# Tuning an antibody Fv against a LytTR-type domain

The starting design was an antibody Fv modelled across strands and helices of an HTH LytTR-type domain-containing protein from Oenococcus oeni.

Target: MKISFLSNNRLSENEVIVQVTAHDYSDNVNQLIAYIEEYKHFDQIISINVGNAIKFINQDSLVAIEVYGDELRFFSEKTAYTTRGRLYKTLEKLDRRFVQIARGTVININYLQSLEAGFSGNMTAIMKNDRKINVSRRYLINLKERLGL

Starting design: VH: EVQLLESGGGVVQPGGSLRLSCAASGFTFSTHTMNWVRQAPGRGLEWVSAIDLKDGPTYYADSVKGRFTISRDNSKNTLYLQMNSLRAEDTAVYYCAKLFSLVVKQGQLKPSTYWGQGTLVTVSS VL: DIVMTQSPLSLPVTPGEPASISCRSSQSVDLTGVFILLDWYLQKPGQSPQLLIYLASKRASGVPDRFSGSGSGTDFTLKISRVEAEDVGVYYCMQLLQYPYTFGQGTRLEIK

Predicted complex (target, then binder):
Amino acid sequence: MKISFLSNNRLSENEVIVQVTAHDYSDNVNQLIAYIEEYKHFDQIISINVGNAIKFINQDSLVAIEVYGDELRFFSEKTAYTTRGRLYKTLEKLDRRFVQIARGTVININYLQSLEAGFSGNMTAIMKNDRKINVSRRYLINLKERLGL
Amino acid sequence: EVQLLESGGGVVQPGGSLRLSCAASGFTFSTHTMNWVRQAPGRGLEWVSAIDLKDGPTYYADSVKGRFTISRDNSKNTLYLQMNSLRAEDTAVYYCAKLFSLVVKQGQLKPSTYWGQGTLVTVSS
Amino acid sequence: DIVMTQSPLSLPVTPGEPASISCRSSQSVDLTGVFILLDWYLQKPGQSPQLLIYLASKRASGVPDRFSGSGSGTDFTLKISRVEAEDVGVYYCMQLLQYPYTFGQGTRLEIK
Repeated sequence: MKISFLSNNRLSENEVIVQVTAHDYSDNVNQLIAYIEEYKHFDQIISINVGNAIKFINQDSLVAIEVYGDELRFFSEKTAYTTRGRLYKTLEKLDRRFVQIARGTVININYLQSLEAGFSGNMTAIMKNDRKINVSRRYLINLKERLGL
Repeated sequence: EVQLLESGGGVVQPGGSLRLSCAASGFTFSTHTMNWVRQAPGRGLEWVSAIDLKDGPTYYADSVKGRFTISRDNSKNTLYLQMNSLRAEDTAVYYCAKLFSLVVKQGQLKPSTYWGQGTLVTVSS
Repeated sequence: DIVMTQSPLSLPVTPGEPASISCRSSQSVDLTGVFILLDWYLQKPGQSPQLLIYLASKRASGVPDRFSGSGSGTDFTLKISRVEAEDVGVYYCMQLLQYPYTFGQGTRLEIK
């Protein structure tokens, strides 16, 4: 397989054209094209160490991240992953869909279904997977700003 | 599309009991706090009780504490109020209500507040 | 308990004229300076209460722009810029900061 780079300054800064040239459209060509299409999503992927393995997580699938001691727990719709780390460093890797709602809690705003009041002015975030997450009073402003109140 | 329908009201003697029901539809019942609010004839609104989302804690106005019990059956989307040791001052229209809830619609928080039509409870000798 | 006090309790109004209803709370209903947990309801004759204003100042869906809410801390006002016949009913303010949730006594708006 030959790979070459061709500079084209008429393309946008982040635009890339990939051309695959082969004798026929085979199963191998189809797999290669699928691999290239998957690369288009790598900017939305973060990696975390889970035990002795590296797990690649798509940000679209993350619902929330919570601190437990010196560990972080990453919640997707159906599963959870645990790694050592600091929340602020993880936030630097995440895009603007993630908002801090408590000292040790970050949510994906795209999974927020509602804010519900409890007693004494406490608020609870209800996520689209029915996960219930407390919102700290200090961090309510972050939700107000992100949700256009 | 959201509907709250109360039932179980009626006439009862002082000291008697009634059980109110509220059938809910058009929203995910189990993830919302539910309330009972009452209004005596010709009078204002009085909050009676709440039950937190899922099977969370219960809360009561002092006027009913120890006599009334709020409960929910999330599999049937139904809210209940068991009223015991009824008094004349409990005579009111009882409303099932979804009160403080802000839902996300198109990236913005909007109120999701609904009241049922009410059911009349009359406590008279 | 947070006591909500409305004035006036009776409000006769000539159609087309403005109306103003005051609500005072015994303590602030402001959650951390972010949310003012105060609702205004209208109960039309024979009907359940209907939400007019939430978060002290925001109109609920379908509420005409002649209705406006204002205030902060402990003092709140509902204004109707030009009263119409359909506005007849009892208006309640309500705090949702803490249990027990509490209502003002109600303001009965009537057409002269």

Binder residues carry HC (heavy chain) or LC (light chain), and unprefixed residues belong to the target. Numbering is sequential along each chain. All structures and outcomes here came from computation, and none was measured in a lab.

HC CDR3 ran alongside a target strand, with backbone hydrogen bonds from HC L102 to L115 and from HC V104 to Q113. HC H32 and HC S101 hydrogen-bonded to E116, while HC F100 rested against E116, A117 and M123. LC CDR1 covered the helix bearing R137, L140, I141 and K144.

## Design 1

With HC L53F, V103K, L109V and P111A, the Fv was predicted to bind better and became the working design. HC F53 still lay against I126 and K132, and the shorter HC V109 kept L147 and L149 but let go of L115. HC 103 remained marginal, and HC 111 had no stable contact. Elsewhere, LC F35 reached K144 and HC K54 lost its bond to D130. These shifts offered no clear explanation for the gain.

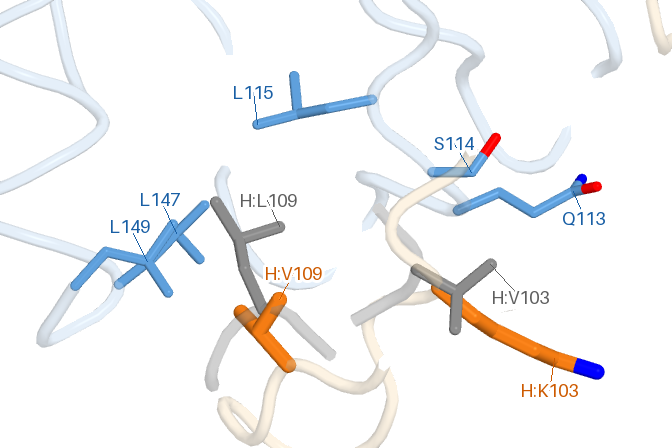
HC L109V and V103K near Q113, S114, L147 and L149, with old side chains gray, new ones orange and target residues blue. Dashes in these pictures mark polar contacts in a single prediction; some don't hold up in repeat predictions, and the text doesn't count them.

## Design 2

HC F100Y with LC V34L, F35G and L97I was far inferior by the score. No reliable complex emerged. LC F35 had touched M123, L140, K144 and L149, so removing its ring plausibly uncovered a largely hydrophobic patch, although the other mutations may have contributed.

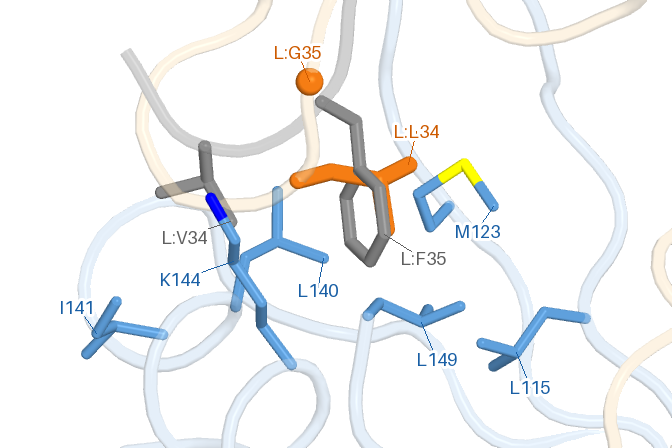
LC V34L and F35G beside M123, L140, I141, K144 and L149.

## Design 3

Combining HC S101H with LC F35I and L55F was expected to reduce affinity sharply. LC I35 kept only L140 of the ring's former partners, while LC 55 still touched L149. HC H101 bonded to S114 as well as E116, but HC H32 lost its own bond to E116. The new polar contact apparently could not offset these losses.

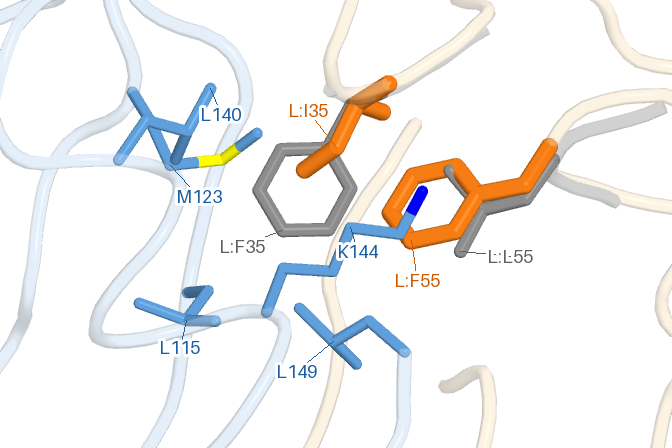
LC F35I and L55F with M123, L140, K144 and L149.

## Design 4

The design carrying HC D52Y, F100M and L102V plus LC L31W was predicted to bind much worse. It could not be placed with confidence. HC D52 had formed a salt bridge with K132, which tyrosine cannot replace, and tryptophan may have crowded the space LC L31 filled among G121, M123 and L140.

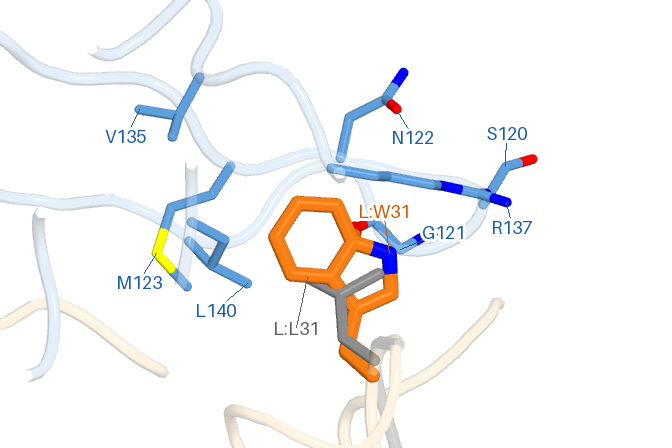
LC L31W among G121, M123, R137 and L140.

## Design 5

HC Y59H, L102M and V104I with LC L31F came out markedly inferior by the score. Both strand hydrogen bonds survived, HC M102 reached L149, and LC F31 added N122 and R137. However, HC F100 lost E116 and M123, and HC F53 lost I126. The new side chains may have gained contacts by displacing their neighbours.

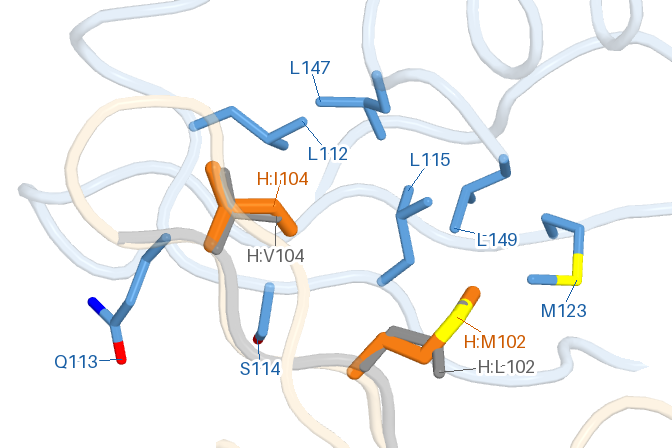
HC V104I and L102M along L112, Q113, L115 and L149.

## Design 6

HC F100R with LC V34F and L97N was expected to reduce affinity greatly. Without a trustworthy pose, the cause stayed uncertain. Arginine would bring a charge to where HC F100 met nonpolar A117 and M123, and LC F34 might have been too bulky against the helix.

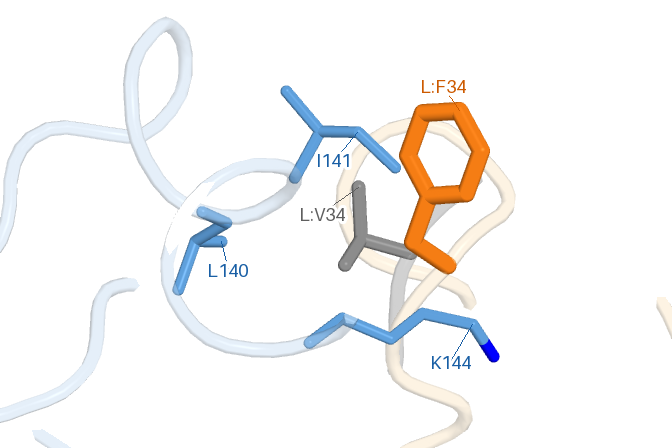
LC V34F facing L140, I141 and K144.

## Design 7

After HC S101G, K103R and V104I, predicted binding was about the same, and the working design stood. Glycine gave up the serine's hydrogen bond to E116, but HC K98 formed a salt bridge there, perhaps compensating. HC I104 kept the backbone bond to Q113, gained S114 and lost L147, while HC R103 only grazed the strand.

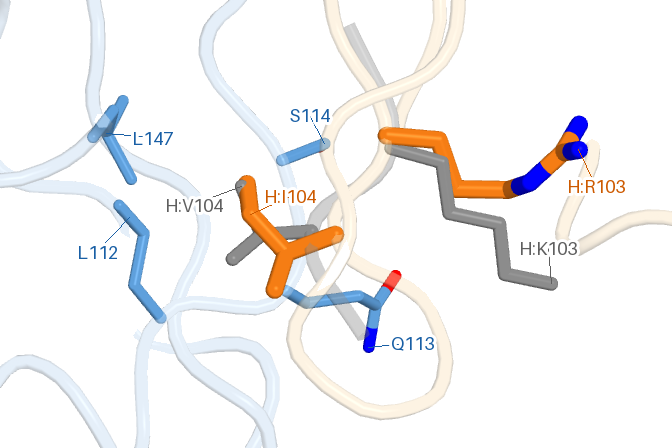
HC V104I and K103R next to L112, Q113, S114 and L147.

## Design 8

HC D52Q with LC T32L and K58R was predicted to bind worse. Neutral glutamine gave up the salt bridge to K132, and the backbone bond between LC L97 and G121 also disappeared. Those losses probably outweighed the closer contact of LC R58 with L149. LC 32 touched R137 either way.

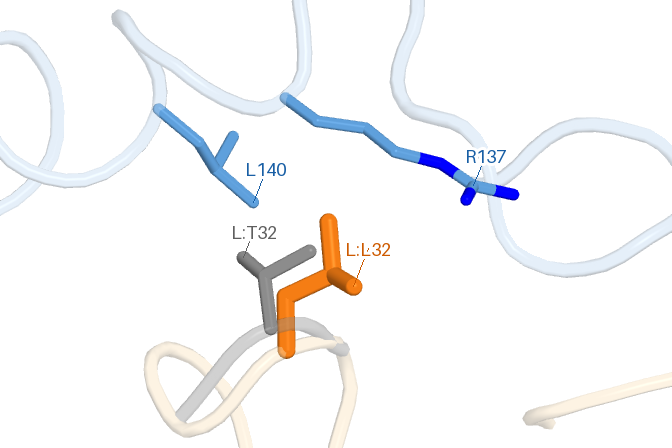
LC T32L beside R137 and L140.

## Design 9

HC T31I and L102D together with LC V34H proved far inferior by the score. The prediction settled on no dependable arrangement. Aspartate would put a charge beside L115, and histidine a larger, polar ring where LC V34 had met L140 and I141. Either could have suited these greasy surfaces poorly.

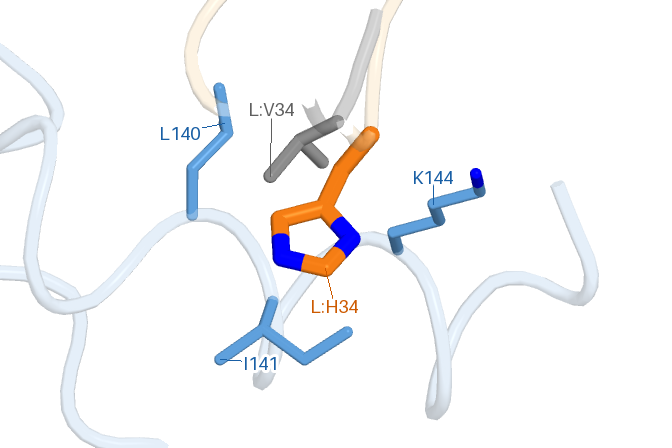
LC V34H near L140, I141 and K144.

## Design 10

For HC F100Y, L102W and V104L, a large reduction in affinity was expected. No convincing pose was found. All three mutations enlarged residues along the target strand, so crowding may have prevented the backbone pairing with Q113 and L115.

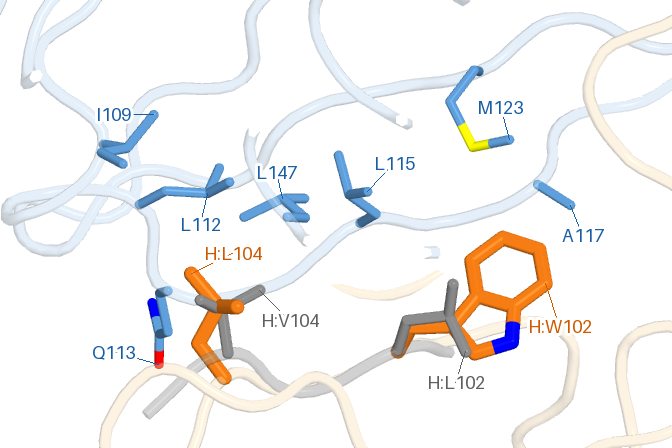
HC V104L and L102W with L112, Q113, L115 and M123.

## Design 11

HC S101G and V104I plus LC V34A finished level with the working design by the score and were not adopted. HC K98 again paired with E116 as the serine's bond vanished. LC A34 packed less extensively than valine but retained L140 and its backbone bond to K144, suggesting that a small residue sufficed there.

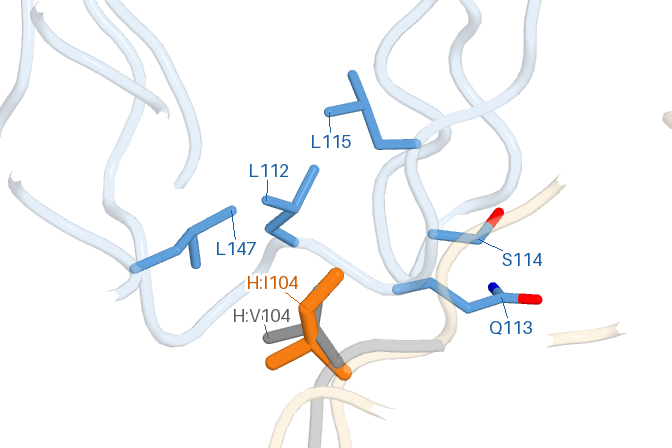
HC V104I alongside L112, Q113 and S114.

## Design 12

HC P57T and S101G with LC T32A were expected to enhance affinity, and all were carried forward. The HC K98 salt bridge again replaced the serine's bond to E116, and HC K54 gained a hydrogen bond to N134. LC A32 still touched R137, while HC 57 made no lasting contact. Since HC S101G had also appeared in two neutral designs, it could not take sole credit. Replacing the proline may have let HC CDR2 adjust.

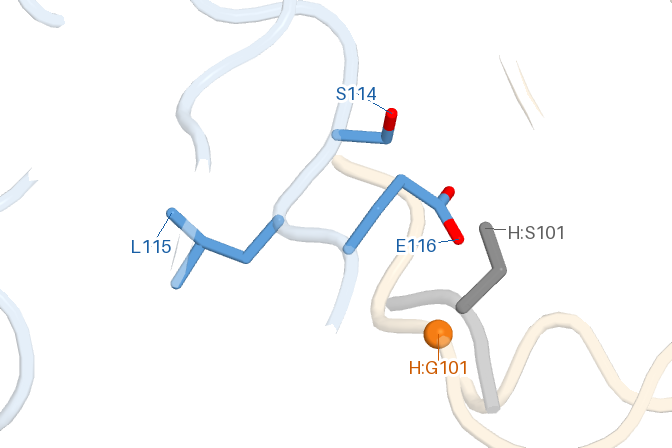
HC S101G beside S114, L115 and E116.

## Design 13

Adding HC H32K with LC V34A and L37M gave an Fv predicted to bind better, the new working design. Lysine turned the histidine's hydrogen bond with E116 into a salt bridge. LC M37 reached M123, whereas leucine had lacked a stable contact, and LC F35 shifted from M123 to L115. LC A34 kept L140, I141 and the bond to K144. Charge pairing and extra packing may both have helped.

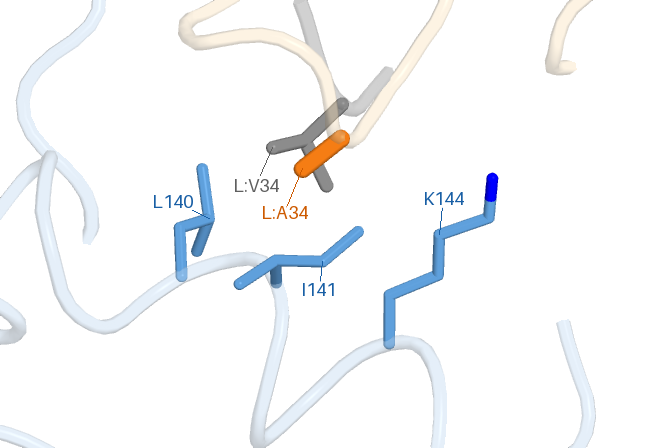
LC V34A against L140, I141 and K144.

## Design 14

HC D55R and V104I with LC I36T left expected affinity essentially unchanged and were set aside. Neither HC 55 nor LC 36 engaged the target consistently, before or after. HC I104 preserved the bond to Q113 and traded L147 for S114, apparently an even exchange.

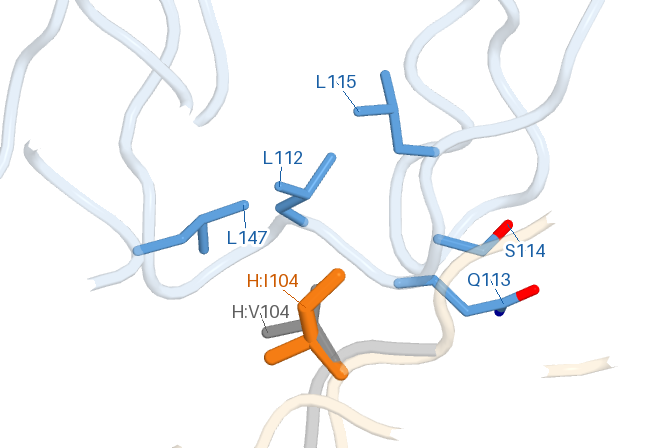
HC V104I near L112, Q113, S114 and L147.

## Design 15

HC F53N and Y59R with LC G33Y roughly tied by the score, so the working design stayed. HC N53 exchanged the ring's packing against E116, T124, I126 and K132 for a hydrogen bond to K132, and HC K32 lost its salt bridge. New contacts from HC T33 and HC A50 to F119 may have balanced this. HC R59 still met F119, and LC Y33 merely brushed I141.

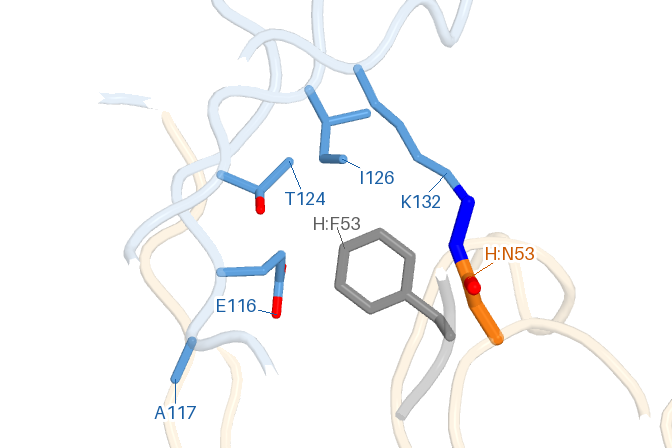
HC F53N with E116, T124, I126 and K132.

## Design 16

HC Y59T, L102E and S112T with LC L97V were predicted to bind far worse. HC T59 nearly lost touch with F119, although other HC CDR2 residues gained contacts there. HC E102 kept the backbone bond to L115, but its side chain lay against L149 instead. Placing a carboxylate among leucines was a likely cost, though it was never tested alone.

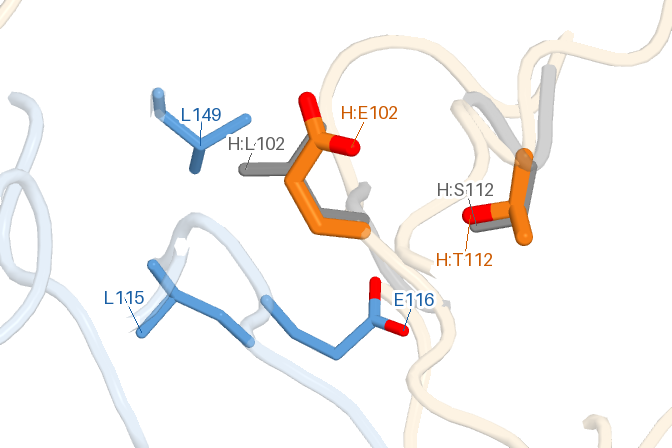
HC L102E and S112T near L115, E116 and L149.

## What this target wanted

Design 13 was the best overall and was predicted to bind far better than the start, with a confidently modelled interface. It combined the mutations of designs 1, 12 and 13.

Final design: VH: EVQLLESGGGVVQPGGSLRLSCAASGFTFSTKTMNWVRQAPGRGLEWVSAIDFKDGTTYYADSVKGRFTISRDNSKNTLYLQMNSLRAEDTAVYYCAKLFGLKVKQGQVKASTYWGQGTLVTVSS VL: DIVMTQSPLSLPVTPGEPASISCRSSQSVDLAGAFIMLDWYLQKPGQSPQLLIYLASKRASGVPDRFSGSGSGTDFTLKISRVEAEDVGVYYCMQLLQYPYTFGQGTRLEIK

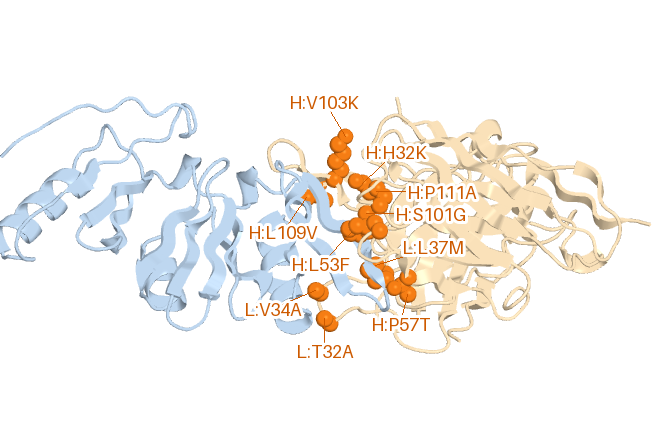
The final complex, with the target pale blue, the binder pale orange and side chains that differ from the start as orange spheres.

The predictions favored backbone pairing with Q113 and L115, supported by leucine at HC 102 and valine or isoleucine at HC 104. Acidic E116 suited lysines at HC 32 and HC 98, with glycine at HC 101. The hydrophobic surface around L115, M123, L140 and L149 was best covered by phenylalanines at HC 100 and LC 35, leucine at LC 31 and methionine at LC 37. Alanine sufficed at LC 32 and LC 34, and tyrosines at HC 59 and LC 99 met F119.

The predictions disfavored designs that replaced HC F100 or LC F35, put an acid at HC 102, enlarged LC 31 or LC 34, or removed the HC D52 charge near K132. Those mutations always came with others, so each is a caution rather than a proven cause. The safest course they suggested was to preserve the hydrophobic core and avoid adding bulk or charge to it.